Substitutions in a minibinder against a Shewanella DUF2057 protein

The target was a DUF2057 domain-containing protein from Shewanella, possibly a single domain of it: MYRGILLAIGLVASGVSLADDFQVSSQITLQDELLGTPTLLVNQAQAEYVMLGEQYRFSVNVTQHNEAQVLVDFSLSGKGYDTQSQVLIDLDKAVVLDFDDQQFRFLINKVSG

The starting design was a 63-residue minibinder: EERIRFNLVEFTEEELERARAEFRRYLASGEARLILFNWTVDRRRGRRRGAAVLVAEAEAEAQ

Backbone model:
Amino acid sequence: MYRGILLAIGLVASGVSLADDFQVSSQITLQDELLGTPTLLVNQAQAEYVMLGEQYRFSVNVTQHNEAQVLVDFSLSGKGYDTQSQVLIDLDKAVVLDFDDQQFRFLINKVSG
Amino acid sequence: EERIRFNLVEFTEEELERARAEFRRYLASGEARLILFNWTVDRRRGRRRGAAVLVAEAEAEAQ
């Protein structure tokens, strides 16, 4: 006699946890060449990625750090080049990160009704 | 918009790990205003380079 019953169901309430979603508006330049201007919707702490011109992969993960700031974990890889960054920046405020021949412009907004 | 510039330098593996640990410590402290940790591999040059800016030189006084 066996009755595997109500175990797998609690998932409904937790699966919709209202984790914050973010919109990442970005502009990515390498060696003065604009690689792309992706706009991504990402869930809290969940990485998303996109190909830029079939040669590079851009990946981004956003975690809310406090009411006004997010930790952005992003990477760009392709053509023998591979970079990984973590940066703490303000929500709702455009920022440009400029290092060597790389430039990343980000504007991150929380997505709400 | 705010523009922030970093200089990449060559790091040994030990220096990189030390920078990463310090980055995590600042992040956990709740005192960071702007911090960045980066590393980059460029196989054409056969080298690793990175930057760690743990506290921006922002001299903001009052909010």

The site lay mostly along the target's strands. The binder's first strand paired backbone to backbone with target A94, V96 and D98, and its second ran alongside target G80 to L88. Between those pairings, binder side chains met target V87, L97 and F99, while the binder's helix rested on target H65, L71, Q86 and L88. All structures and binding outcomes here were computed, not measured. Each mutant was built on, and compared with, the best design so far, called the reference.

The first mutant, F37→N, was predicted to impair binding. Binder F37, in the second strand, had made a backbone hydrogen bond with target Q86, and the mutant had no reliable placement on the target. Asparagine can form the same bond, but it is polar and less suited to strands, so it may have weakened the structure presenting that backbone.

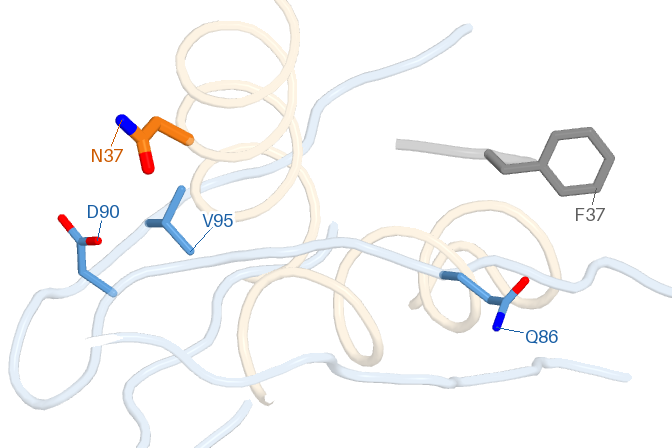
Binder F37→N overlaid on the earlier pose near target Q86, D90 and V95, with the old side chain gray, the new one orange and target residues blue. In every panel, a dashed line is a polar contact in that particular model; some don't hold up in repeat predictions, and the text doesn't count them.

With I4→T, F23→Y and D42→L together, predicted binding was weaker. Binder I4 had lain against target V95 and L97, F23 in the helix had met target L71 and Q86, and D42 had only grazed target G80. Adding hydroxyl groups beside greasy target residues could have been costly, but the complex was too uncertain to show new contacts, and no single substitution could be blamed.

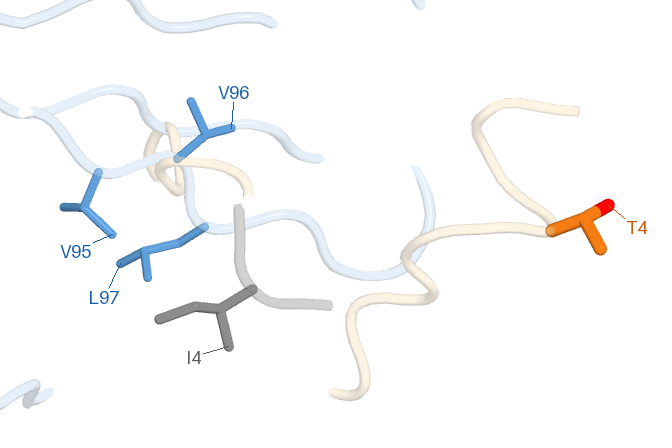
Binder I4→T overlaid on the earlier pose, with target V95, V96 and L97.

The pair R33→Q and I35→D ranked lower. Early in the binder's second strand, R33 had hydrogen-bonded through its backbone to target Q69, and I35 had both paired with and leaned on target L88. No dependable pose emerged. Aspartate was the likelier culprit, since it is a poor strand former and would put a charge beside a leucine.

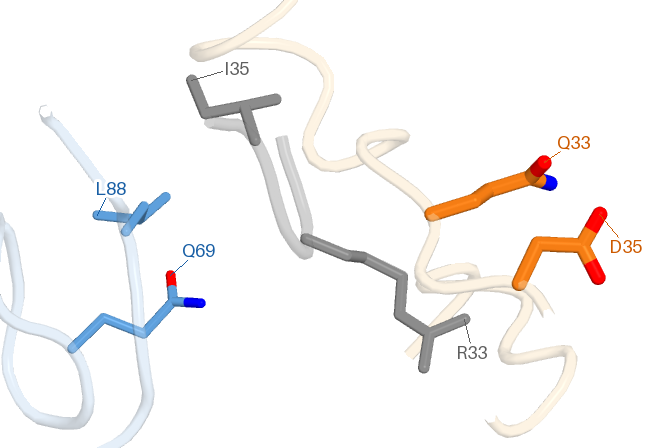
Binder I35→D and R33→Q overlaid on the earlier pose, with target Q69 and L88.

Combining V41→I with D42→E was predicted to be harmful. At the far end of that strand, binder V41 had paired with the backbone of target D82, and D42 had brushed target G80. Each substitution added just one carbon, yet the binding arrangement became uncertain. The old contacts did not explain why.

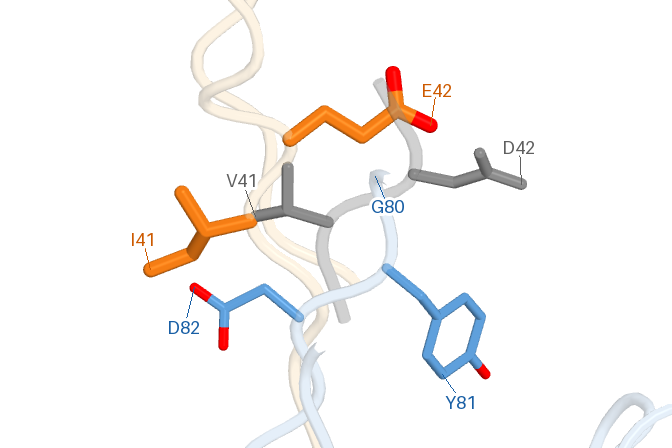
Binder V41→I and D42→E, with target G80, Y81 and D82.

The mutant carrying L27→I, L34→F and R44→W ranked about level with the reference. In the binder's helix, L27 had touched target H65, L71 and L88, whereas isoleucine reached only H65. In the second strand, phenylalanine turned the glancing contacts of L34 into packing against target V87, I89 and L97. Loop position 44 stayed at the fringe, near target K79. A loss at 27 may have offset a gain at 34, and the starting design remained the reference.

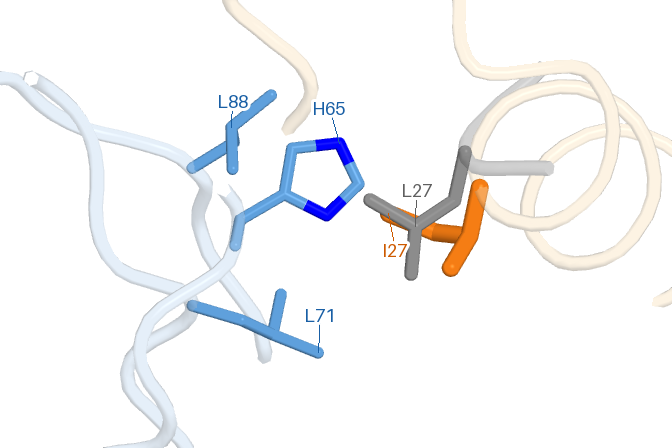
Binder L27→I, with target H65, L71 and L88.

On its own, W39→Y was predicted to improve binding. Both residues, midway along the binder's second strand, made the same backbone hydrogen bond with target Q84, so the contacts did not account for the gain. Tyrosine is smaller but still offers an aromatic ring with a polar group, and perhaps fitted better. This mutant became the reference.

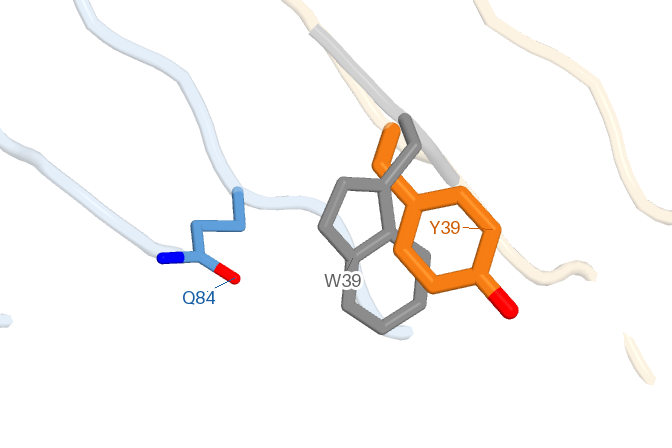
Binder W39→Y, with target Q84.

Predicted binding was weaker after L27→M. Binder L27 had sat against target H65, L71 and L88, and with methionine the binder could not be placed with confidence. Methionine is also hydrophobic, but longer and more flexible, which suggested that shape mattered at this patch.

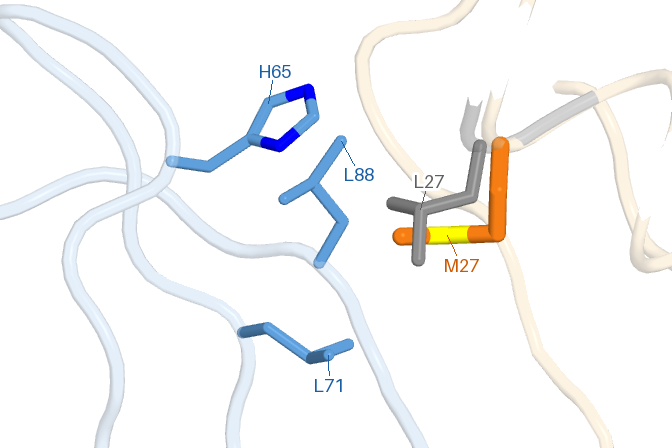
Binder L27→M, with target H65, L71 and L88.

Together, I35→A and F37→L were predicted to be helpful. Both binder positions kept their backbone bonds, to target L88 and Q86 respectively. Alanine gave up isoleucine's packing on L88, while binder E2 gained packing on target K93. Smaller nonpolar side chains may have let the strand settle more comfortably, without the polarity of the aspartate and asparagine tried earlier. Their separate effects were unknown, and both were carried forward.

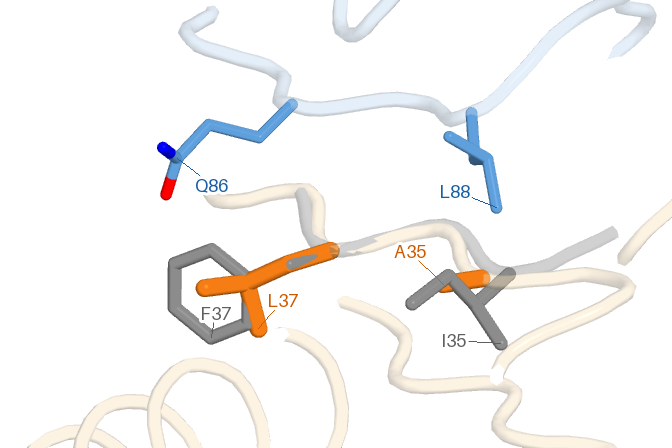
Binder I35→A and F37→L, with target Q86 and L88.

L27→F with R44→W ranked far lower. In this reference, binder L27 touched target H65 and L71, and R44 hydrogen-bonded to the backbone of target K79. The mutant gave no trustworthy pose. A rigid ring may have crowded the helix patch, and tryptophan may have forfeited the loop's bond, although it had appeared earlier in a mutant with little net change.

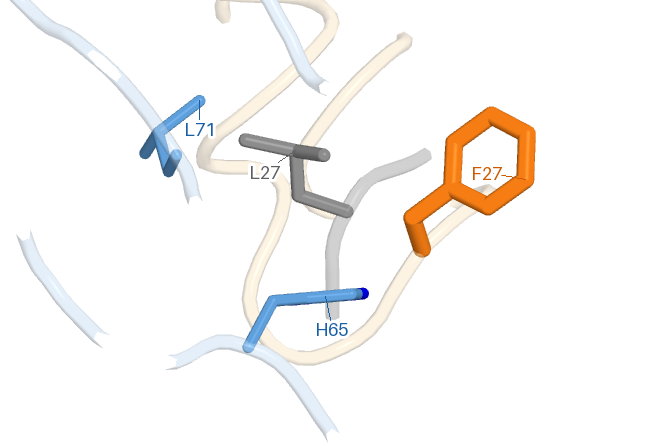
Binder L27→F overlaid on the earlier pose, with target H65 and L71.

L27→M, now made on the reference containing A35 and L37, was predicted to impair binding severely. Leucine's contacts with target H65 and L71 again gave way to an uncertain complex. Seeing this in two backgrounds strengthened the inference that the position needed more than just a hydrophobic residue.

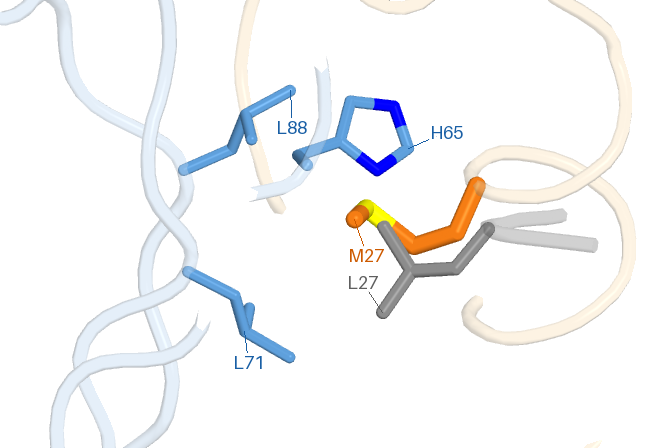
Binder L27→M in the newer background, with target H65, L71 and L88.

For F6→N plus L36→M, predicted binding was much weaker. Binder F6 had paired with target D98 and rested on F99, which binder L36 also touched from the second strand, along with target V87. The mutant's position was unresolved. Swapping a ring for a small amide, and leucine for a floppier chain, plausibly loosened this shared hydrophobic cluster.

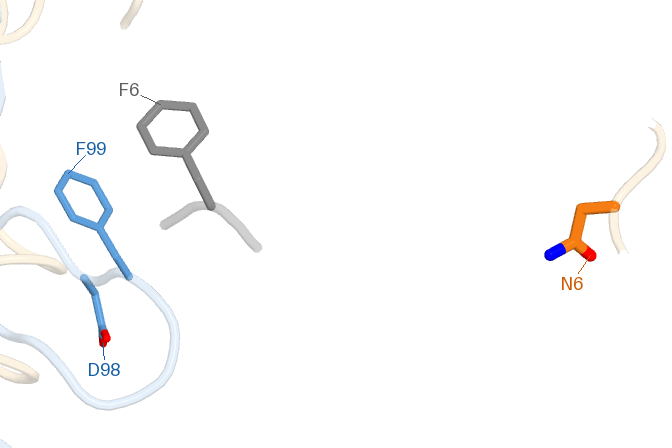
Binder F6→N overlaid on the earlier pose, with target D98 and F99.

R3→E and F23→L together were predicted to be very harmful. Binder R3 had lain across target V96 and formed a salt bridge with D98, while F23 had met target L71 and Q86. No convincing pose remained. Glutamate would replace attraction to D98 with repulsion, a plausible cause, though this mutant alone could not separate the two substitutions.

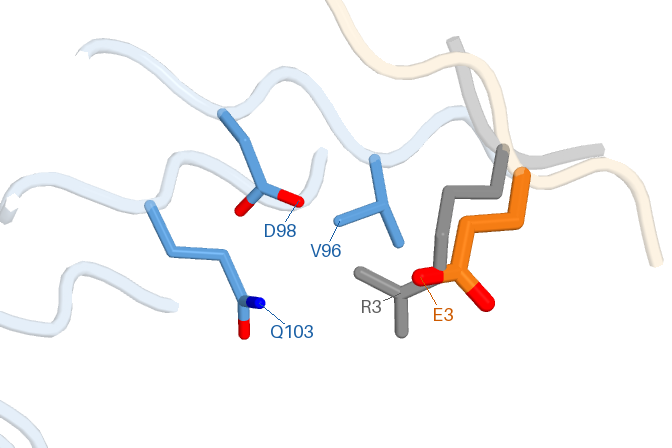
Binder R3→E, with target V96, D98 and Q103.

The combination of F23→L, E31→P and L34→F ranked higher and became the reference. Binder L23 kept contact with target Q86 but not L71, and loop position 31 made no lasting target contact before or after. F34 packed against target V87, where leucine had only skimmed L88. Elsewhere, binder E2 lost its packing and salt bridge with target K93. The new packing or a loop stiffened by proline may have outweighed those losses. Since L23 was tolerated here, R3→E looked more responsible for the preceding result.

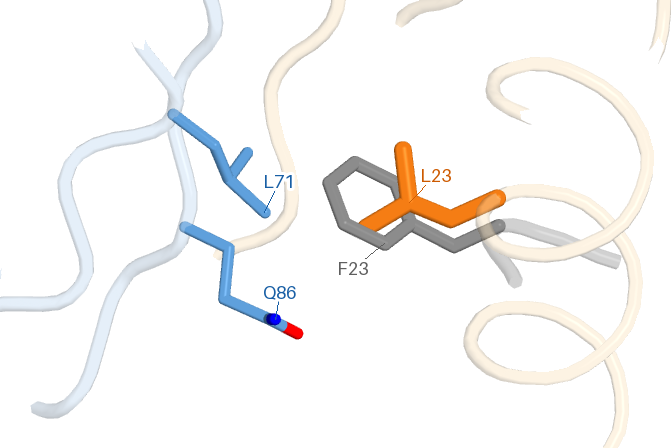
Binder F23→L, with target L71 and Q86.

Predicted binding was stronger with L8→M and R33→S, and both were kept. In the loop after the binder's first strand, methionine lay against target F99 and D100, as leucine had. Serine preserved the backbone bond to target Q69, which evidently did not require arginine. Binder I4 lost its packing on target V95, so the contacts offered no clear reason for the gain.

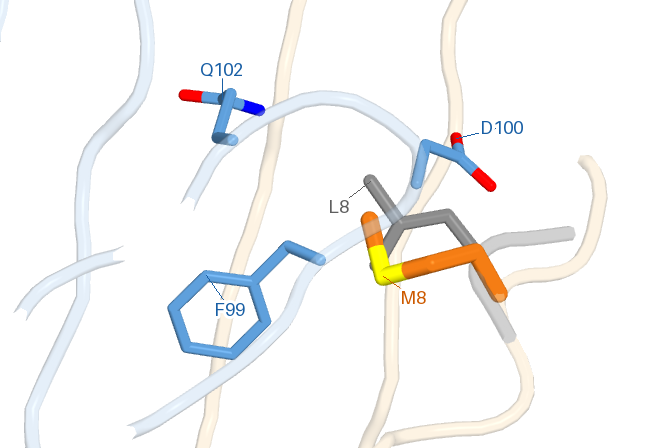
Binder L8→M, with target F99, D100 and Q102.

L37→A, T40→F and V41→T together ranked far below the reference. Binder L37 and V41 had paired with target Q86 and D82. T40 had packed against target Y81 and T83 and hydrogen-bonded to T83 and Q102. The mutant could not be positioned reliably. Phenylalanine is bulky and has no hydroxyl for such bonds, making it a likely cause, though the other two substitutions may have contributed.

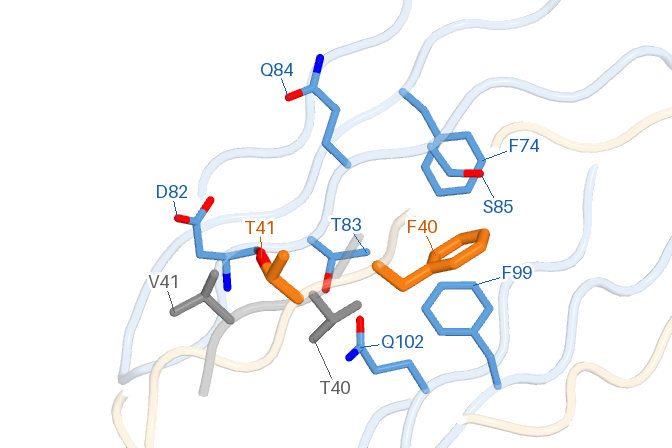
Binder T40→F and V41→T, with nearby target residues including D82, T83, F99 and Q102.

Y39→F was predicted to impair binding sharply. Binder Y39 had shown only its backbone bond with target Q84, yet removing the hydroxyl left no credible pose. Tyrosine and tryptophan can both donate a side-chain hydrogen bond and phenylalanine cannot, so a polar group may have mattered, although the contacts revealed no target partner for it.

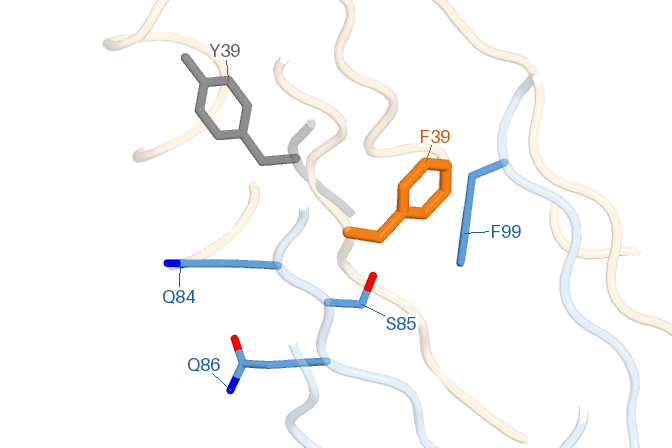
Binder Y39→F overlaid on the earlier pose, with target Q84, S85, Q86 and F99.

The best design carried L8→M, F23→L, E31→P, R33→S, L34→F, I35→A, F37→L and W39→Y. It ranked far higher than the start and had a confidently predicted interface: EERIRFNMVEFTEEELERARAELRRYLASGPASFALLNYTVDRRRGRRRGAAVLVAEAEAEAQ

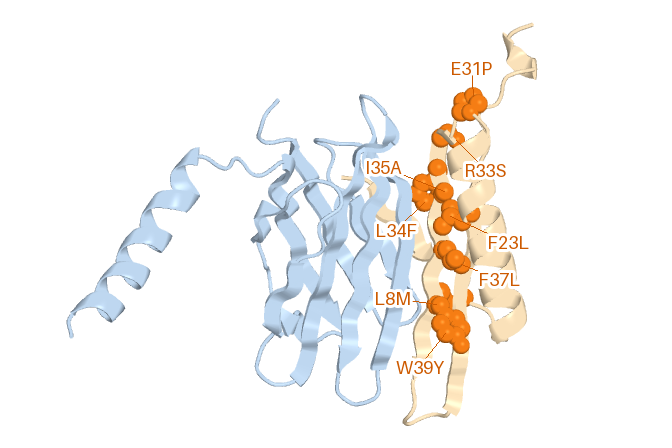
The final complex, with the target pale blue, the binder pale orange and the side chains that differ from the start as orange spheres.

Overall, the predictions favored a binder that paired one strand with target A94 to D98, through positions 2, 4 and 6, and another with target G80 to L88, through odd positions 35 to 43. Between them, the preferred design covered target V87, L97 and F99 with hydrophobic F6, M8, F34 and L36. It offered small polar N38 and T40 to target T83, S85 and Q102, and arginines at 3, 5 and 49 to target D98 and D100. The clearest preferences, from single substitutions, were tyrosine over tryptophan and especially phenylalanine at 39, leucine over methionine at 27 against target H65 and L71, and a hydrophobic residue over asparagine at 37. Less certainly, since they came in combinations, the predictions favored alanine at 35 with leucine at 37, and argued against negative charge at 3 or 35, polar residues at 4 or 6, and bulky rings at 27 or 40.